# A Nanobody Against a Recombinase, Change by Change

A phenylalanine sat one residue from the end of the target chain, its large aromatic ring carried on a short tail beyond the last helix. The chain came from a recombinase, and the binder designed against it was a nanobody of 125 residues.

Target sequence: MRHTGTSFAEARANRTRKYDEKIKPVVEDLLDYGLGSAALANALNTKGHVTVTGKEYTTASVVALLARLFK

Starting nanobody: DVQLVESGGGSVQAGGSLRLSCAASGKTSRSLTMGWFRQAPGKEREGVAAGNRILGTTYYADSVKGRFTVSLDNAENTVYLQMNSLKPEDTALYYCAAGNPVDDSPLPPDRYAYWGQGTQVTVSS

Backbone model:
């Protein structure tokens, strides 16, 4: 078990960064194919992807993902 | 990766209106935000208005709020700038730009990687 609160927060941040690194090229390809936010959510779900917290993509969670990926 | 073509510039009397268009082609993943910038002779290029294609949010310089409206047509990959109540001070070369500033500060020009060639707007008194 981790000993500090910053250690738990660091672990979540590291998991998110690693997730984003892996998903970003998938998202870029779908954007360049011409998909908007709703179609992107559907495509990610159809390909079997889940959010970094293990949930199905929605338009809202795609928008949050894009804001994080293209900061 | 992204090409931008502006149109709609011209000469108009003070109080008049113009509508600028900017057609984008190329990678959407490189052009999530599109903006309008202007440069008058002897001045630095300044951000006028910008729109985020994903969030739909728009941003304006204080000097144009209430007079200018940016809008996006994602199906046509085109951004528009509707300029109303034009003043001689709006006279400038207007540029379209594309990049990915998805935060709340999209007006600095160094946030944009792709630029059009510019379209002249001249407002006479």
């Amino acid at each position: 078990m981790r000993h500090t609160g910053t250690s738990f927060a660091e672990a979540r941040a590291n998991r998110t960064r690693k997730y984003d690194e892996k998903i970003k090229p998938v998202v870029e390809d779908l954007l360049d194919y011409g998909l908007g936010s709703a179609a992107l959510a559907n495509a990610l779900n159809t390909k079997g992807h889940v959010t970094v917290t293990g949930k199905e993509y929605t338009t809202a969670s795609v928008v949050a993902l894009l804001a994080r990926l293209f900061k | 990766d992204v090409q931008l073509v502006e149109s709609g510039g011209g000469s108009v009397q003070a109080g008049g209106s113009l509508r600028l268009s900017c057609a984008a082609s190329g990678k959407t993943s490189r052009s999530l935000t599109m903006g309008w910038f202007r440069q008058a002779p002897g001045k630095e290029r300044e951000g006028v208005a910008a729109g985020n294609r994903i969030l739909g949010t728009t941003y304006y310089a204080d000097s144009v709020k209430g007079r200018f409206t940016v809008s996006l047509d994602n199906a046509e990959n085109t951004v528009y700038l509707q300029m109303n109540s034009l003043k001689p001070e709006d006279t400038a070369l207007y540029y379209c730009a594309a990049g990915n500033p998805v935060d709340d500060s999209p007006l600095p020009p160094d946030r944009y990687a792709y630029w059009g060639q510019g379209t002249q707007v001249t407002v006479s008194s």

Every structure and binding outcome here was computed, and none was measured. Each mutant was compared with the baseline, the best design up to that point. Residues are numbered sequentially along each chain, not by an antibody scheme.

## K27R, S29D, L32M and N100Y

With the starting design as the baseline, K27R, S29D and L32M in CDR1 and N100Y in CDR3 lowered predicted affinity for the target. Neither design could be placed reliably on the target, so no contact explained the difference. The changes were dropped.

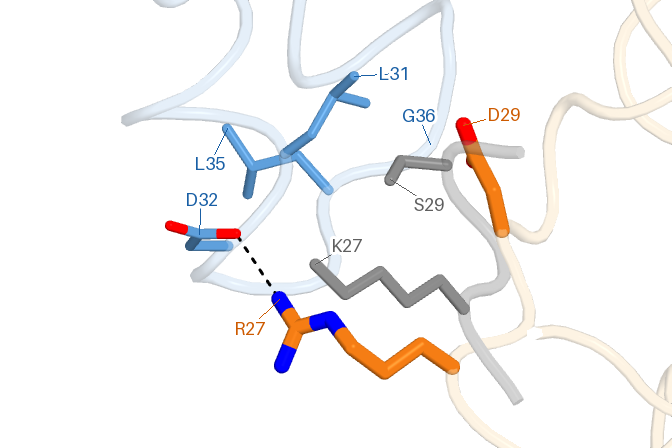
Binder changes S29D and K27R near target Leu31, Asp32, Leu35 and Gly36, with old side chains in gray, new ones in orange and target residues in blue. Only one of the repeated predictions is pictured each time, with dashes for its possible hydrogen bonds; the text counts only contacts that most of the models share.

## P101I and V102F

The modelled interaction with the target benefited from P101I and V102F in CDR3. The binder now took up a defined position, with its Phe102 against Leu66 and Ala67 on a target helix. A phenyl ring reaches farther than valine and can cover more of such a nonpolar surface, which may explain the gain.

Binder Ile101 made no lasting contact, but removing a proline frees the backbone, so neither change could take the credit alone. Both entered the baseline.

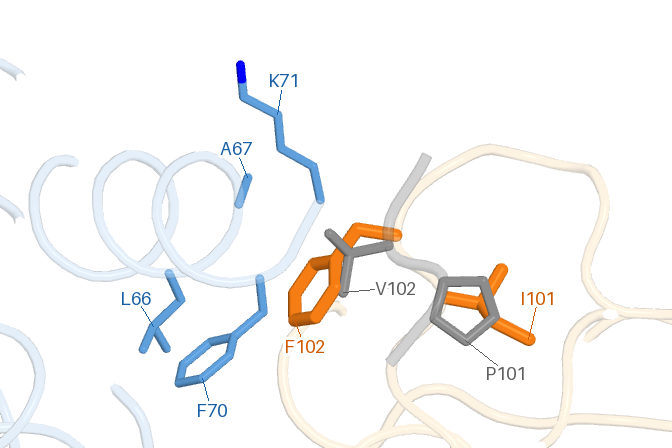
Binder changes V102F and P101I with target Leu66, Ala67, Phe70 and Lys71.

## K27E, I54L, N100R and F102Y

The outcome of K27E, I54L, N100R and F102Y was a large loss of predicted binding. In the baseline, binder Lys27 had grazed target Asp32, while binder Ile54 in CDR2 and Asn100 had rested on target Leu66 and Phe70, respectively. The mutant had no dependable placement. Glutamate may have been repelled by the target aspartate, and tyrosine would have brought a hydroxyl to the nonpolar patch under binder Phe102, but these effects could not be separated.

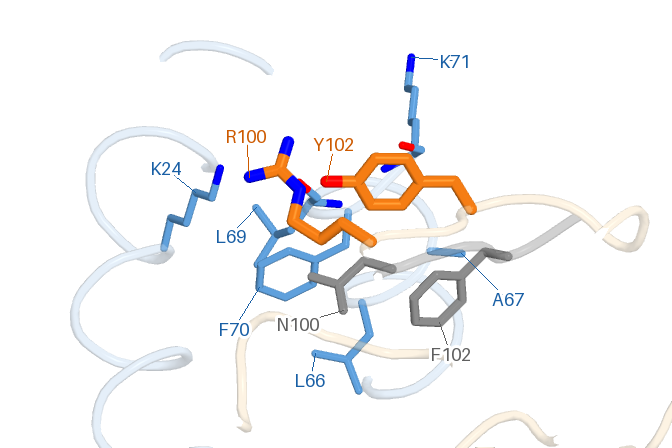
Binder changes F102Y and N100R, overlaid on the baseline pose, with target Leu66, Ala67, Leu69 and Phe70.

## S29E

The CDR1 change S29E greatly weakened predicted binding. Binder Ser29 had lain against target Glu28 and Leu31 and had hydrogen-bonded to target Asp32 through both backbone and side chain. With glutamate there, no clear binding arrangement remained. The change removed a hydroxyl donor and put a longer, negative side chain among acidic residues, so both fit and charge probably worked against it.

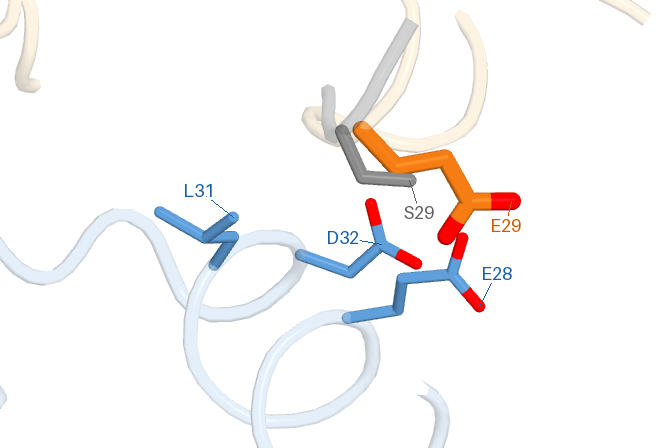
Binder change S29E, overlaid on the baseline pose, with target Glu28, Leu31 and Asp32.

## S29Y and I54L

Relative to the baseline, S29Y with I54L lowered computed affinity. The mutant's position on the target was uncertain. Tyrosine may have been too bulky for the place binder Ser29 had occupied beside target Asp32, while leucine kept the nonpolar character of binder Ile54 but altered the shape offered to target Leu66. Neither change was kept.

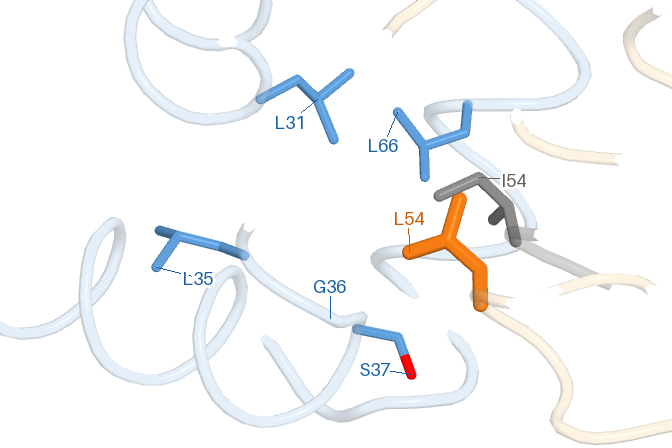
Binder change I54L with target Leu31, Leu35, Gly36, Ser37 and Leu66.

## I54M

The predicted interaction benefited from I54M alone. Binder Ile54 had touched only target Leu66. Met54 kept that contact, extended to target Leu31, Gly36 and Ser37, and hydrogen-bonded to Ser37 through its backbone. Binder Leu55 and Phe102 also came into contact with target Val63.

Methionine is longer and more flexible than isoleucine, which branches close to the backbone. It probably followed this surface more closely and let other nonpolar residues settle with it. This mutant became the baseline.

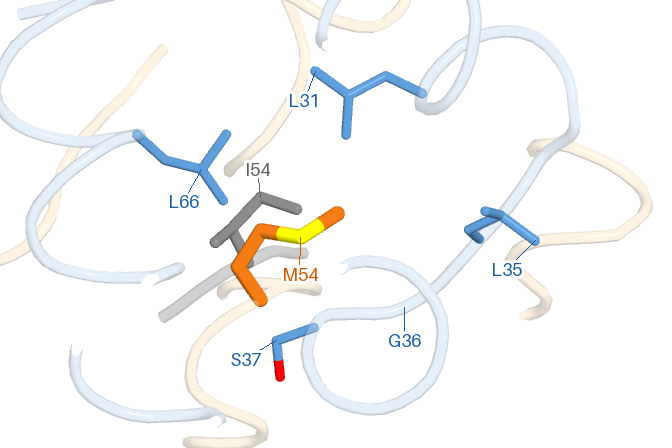
Binder change I54M with target Leu31, Leu35, Gly36, Ser37 and Leu66.

## D104M

The outcome of D104M was no real change in predicted binding. Neither aspartate nor methionine at this CDR3 position held a contact with the target, so the added nonpolar surface apparently had nothing to cover. The baseline kept Asp104.

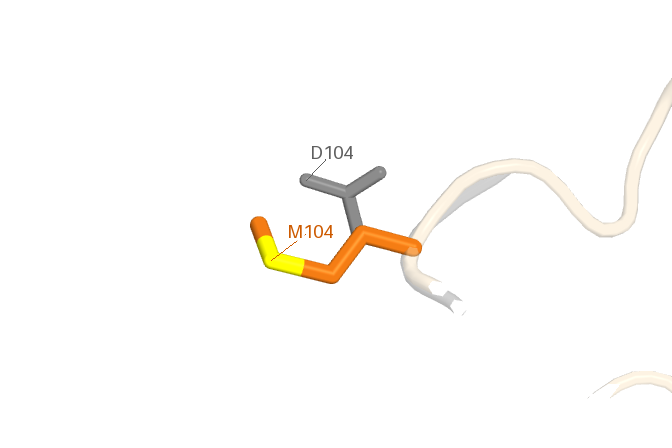
Binder change D104M, with no target residue near enough to draw.

## S29N and A113D

S29N in CDR1 and A113D in CDR3 together weakened modelled binding. Since the arrival of Met54, binder Ser29 had rested on target Phe70, whereas binder Ala113 had no regular partner. The mutant could not be placed with confidence. The larger amide may have fitted poorly beside the ring, although an indirect effect of the new aspartate remained possible.

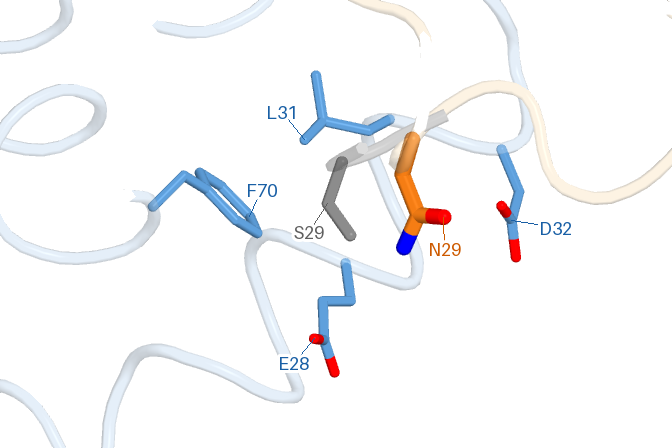
Binder change S29N with target Glu28, Leu31, Asp32 and Phe70.

## T28V, S29Y, M54Q and N100I

Against the baseline, T28V, S29Y, M54Q and N100I sharply lowered predicted affinity, and no convincing complex emerged. Binder Thr28 had hydrogen-bonded to target Asp32, and binder Asn100 to the backbone of target Phe70. Valine and isoleucine side chains can make no such bonds. Glutamine also put a polar amide where binder Met54 had met the target's leucines, and tyrosine added bulk at binder position 29. Any of these could have contributed.

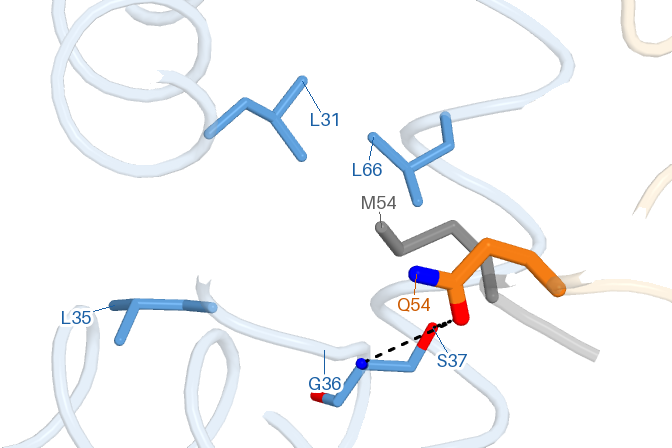
Binder change M54Q with target Leu31, Gly36, Ser37 and Leu66.

## T28S, M54I, I101S and F102V

The modelled interaction suffered badly with T28S, M54I, I101S and F102V. Binder positions 54 and 102 returned to their starting residues, and like the starting design, the mutant lacked a settled orientation. Shorter side chains plausibly covered less of target Leu31, Val63, Leu66 and Ala67, though the two new serines may have added to the loss.

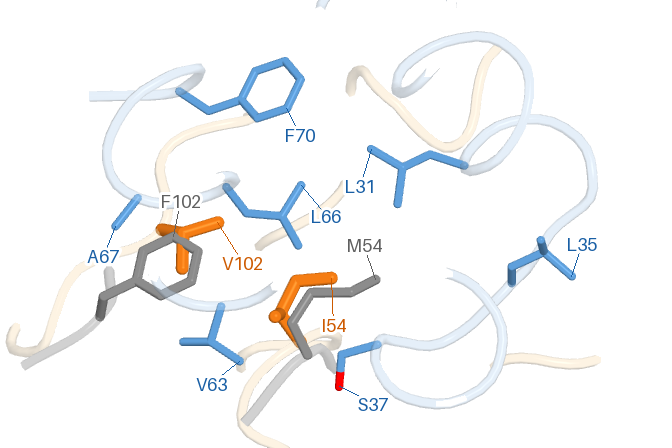
Binder changes M54I and F102V with target Leu31, Ser37, Val63, Leu66 and Ala67.

## N100S

The CDR3 change N100S weakened predicted binding. Binder Ser100 touched target Phe70 but did not reproduce asparagine's hydrogen bond to its backbone, presumably because serine is shorter. A hydrogen bond from binder Thr28 to target Asp32 also disappeared, suggesting that CDR3 helped to position CDR1. The baseline stayed as it was.

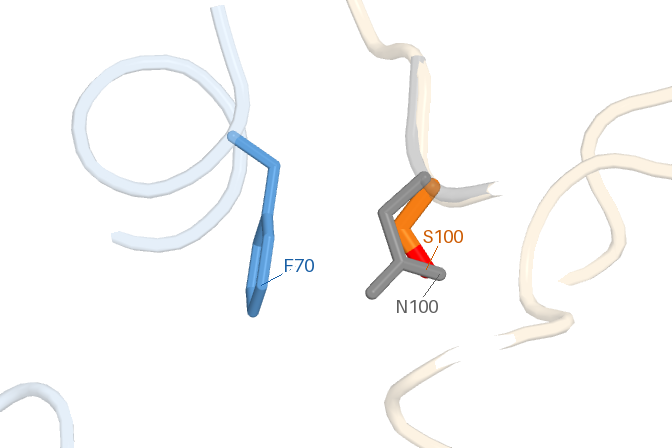
Binder change N100S beside target Phe70.

## L32K, M54N, N100V and F102M

The outcome of L32K, M54N, N100V and F102M was a large loss of computed binding, with no reliable geometry for the complex. Lysine brought a charge to the place where binder Leu32 had lain against target Leu31 and Phe70. The other changes made binder position 54 shorter and polar, removed the amide at 100 and took away the ring at 102. Poorer nonpolar packing was a likely cause, but no single change could be blamed.

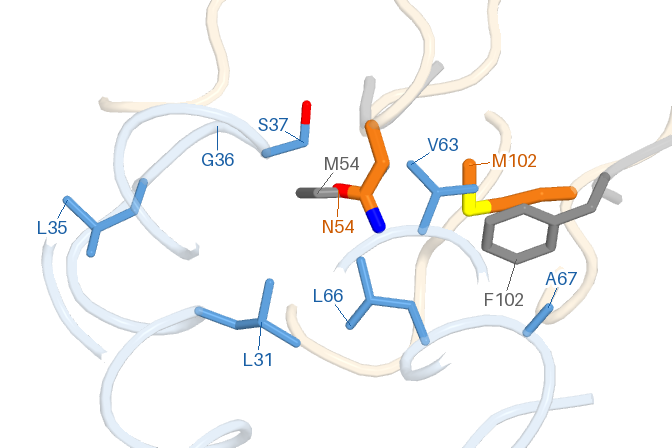
Binder changes M54N and F102M, overlaid on the baseline pose, with target Leu31, Ser37, Val63, Leu66 and Ala67.

## S29N

On its own, S29N in CDR1 greatly weakened predicted binding. Binder Ser29 had touched target Phe70, and with asparagine the nanobody no longer had a well-defined position. With the surrounding loops as they stood, this spot seemed to need a small side chain.

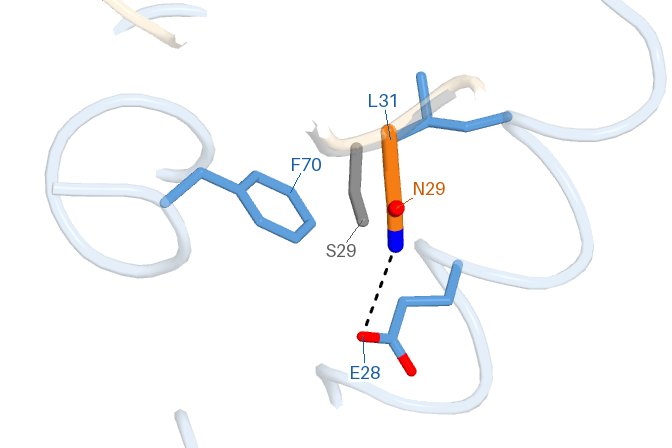
Binder change S29N with target Glu28, Leu31 and Phe70.

## S29N and S105G

Compared with the baseline, S29N with S105G lowered expected affinity steeply. The placement was again unresolved. Binder Ser105 had made no persistent contact, and a more flexible glycine at that point in CDR3 evidently did not compensate for asparagine in CDR1.

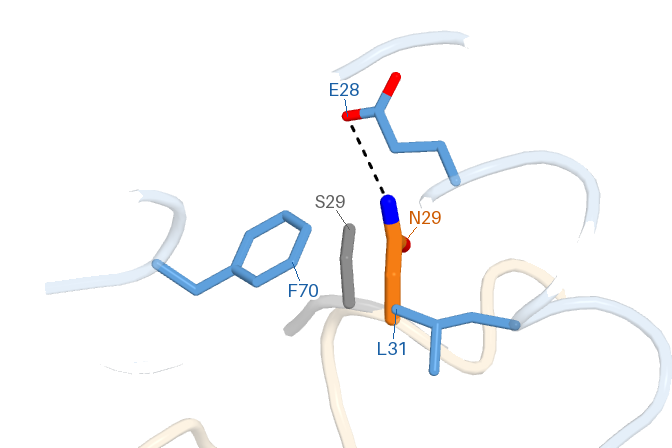
Binder change S29N in the double mutant, with target Glu28, Leu31 and Phe70.

## S105G

The predicted interaction suffered with S105G alone. Neither residue engaged the target steadily, yet contacts were lost elsewhere: binder Thr28 left target Leu31, binder Asn100 lost its hydrogen bond to target Phe70, and binder Phe102 left target Val63. Glycine permits many more backbone conformations, so serine may have helped to hold CDR3 in shape. Ser105 was retained.

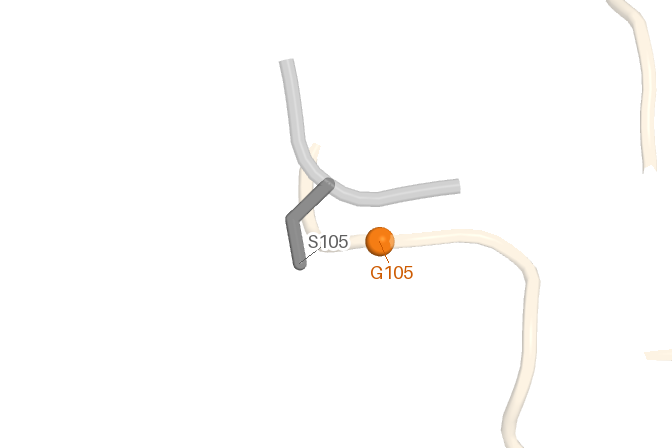
Binder change S105G, with no target residue near enough to draw.

## T28S

The outcome of T28S was a loss of modelled binding. Binder Thr28 had leaned on target Leu31 and bonded to target Asp32 through backbone and side chain. Serine retained the hydroxyl but none of these contacts, suggesting that threonine's methyl group had steadied that arrangement.

The nanobody shifted, bringing its Arg30 against target Asp32. In exchange, binder Ser29 parted from target Phe70, binder Leu55 parted from target Val63, and binder Met54 lost its backbone bond to target Ser37.

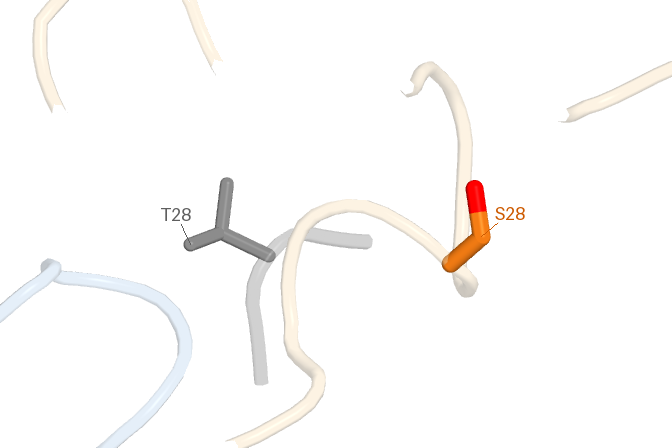
Binder change T28S, with the old binder overlaid on the new pose and no target residue near enough to draw.

## G26N and L32I

The CDR1 changes G26N and L32I weakened predicted binding and left the docking uncertain. Isoleucine branches earlier than leucine and may have fitted less well against target Leu31 and Phe70. Binder Gly26 had no stable contact, but replacing a glycine can reshape a loop, so the cause remained open.

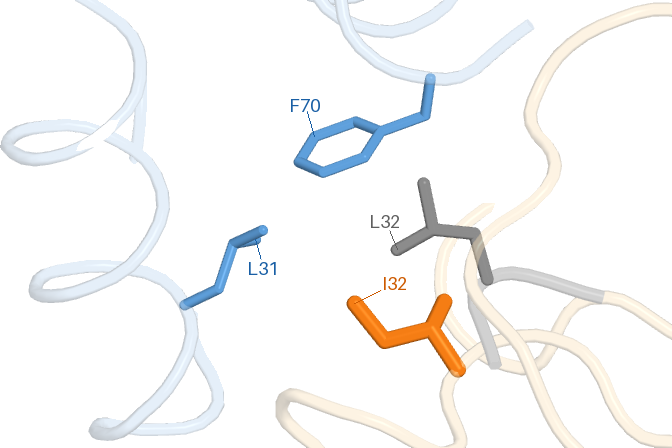
Binder change L32I with target Leu31 and Phe70.

## F102N

Relative to the baseline, F102N greatly lowered predicted affinity. Binder Phe102 had covered target Val63, Leu66 and Ala67, and without it no trustworthy placement was found. Those nonpolar side chains offer a small amide no hydrogen-bonding partners. As a lone change, this was the clearest evidence for the importance of the ring.

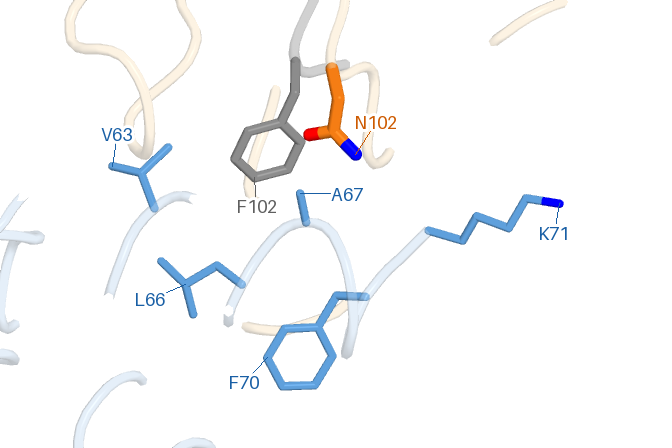
Binder change F102N with target Val63, Leu66, Ala67 and Phe70.

## T28P, S29N, N100S and D110E

The outcome of T28P, S29N, N100S and D110E was a large gain in predicted binding. The nanobody shifted, and CDR1 met the target in a new way. Binder Pro28 gave up threonine's contacts, while binder Asn29 lay against target Asp32 and Gly34 and hydrogen-bonded to the Asp32 backbone. Binder Arg30 gained a salt bridge to target Asp29, along with packing against target Glu28 and a hydrogen bond to its backbone.

There were costs: binder Met54 lost target Leu31 and its backbone bond to target Ser37, and binder Ser100 touched target Phe70 without the former hydrogen bond. Binder Glu110, like the aspartate before it, had no consistent partner.

S29N and N100S had each been unfavorable alone, so their effects apparently depended on context. Proline may have set CDR1 in a shape that presented Asn29 and Arg30 to the target's acidic helix, but no mutant isolated that effect. All four changes were kept.

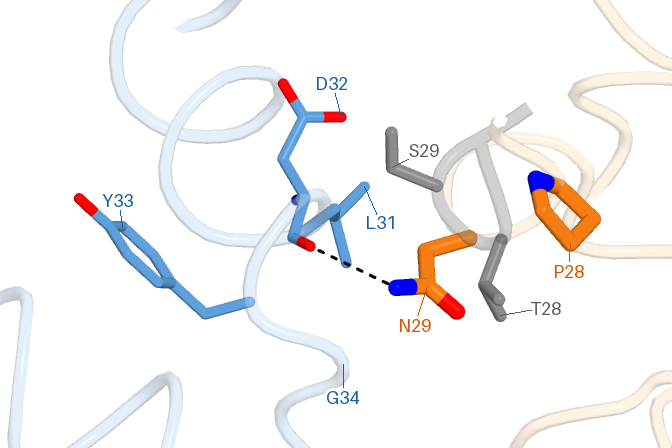
Binder changes S29N and T28P with target Leu31, Asp32, Tyr33 and Gly34.

## T28P, S29N, I54M, N100S, P101I, V102F and D110E Together

This last mutant, seven changes from the start, was the best design overall. It was predicted to bind far better than the starting nanobody, and its interface was modelled with moderate confidence.

Final nanobody: DVQLVESGGGSVQAGGSLRLSCAASGKPNRSLTMGWFRQAPGKEREGVAAGNRMLGTTYYADSVKGRFTVSLDNAENTVYLQMNSLKPEDTALYYCAAGSIFDDSPLPPERYAYWGQGTQVTVSS

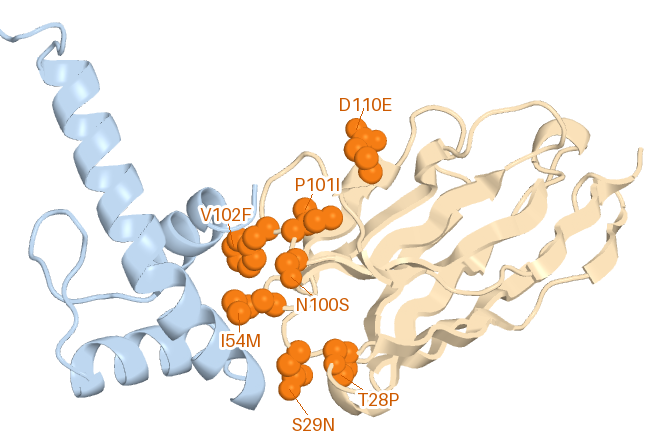
The whole final complex, with the target in pale blue, the binder in pale orange and side chains that differ from the start as orange spheres.

## What the Target Wanted from a Binder

The predictions favored broad nonpolar cover of the target's hydrophobic surface. Binder Phe102 supplied an aromatic ring for target Val63, Leu66 and Ala67, and binder Met54 a long, flexible chain for target Gly36, Ser37 and Leu66. Binder Leu55 met target Val63, and binder Leu32 met target Leu31 and Phe70.

Beside this surface, they favored positive charge and hydrogen-bond donors. Binder Arg30 formed salt bridges with target Glu28, Asp29 and Asp32, while binder Asn29 bonded to the target backbone. At the target's tail, Phe70 touched binder Ser100 and shared a backbone hydrogen bond with binder Phe102, and target Lys71 was held by binder Asp103 and Arg111.

The predictions argued against a small polar residue at binder position 102, an acid at 29 and glycine at 105. Polar replacements at 32 and 54 also fared poorly, though only ever alongside other changes. Binder positions 28, 29 and 100 were best treated as a set: threonine, serine and asparagine suited one arrangement, while proline, asparagine and serine, accompanied by Glu110, suited another with far better predicted binding.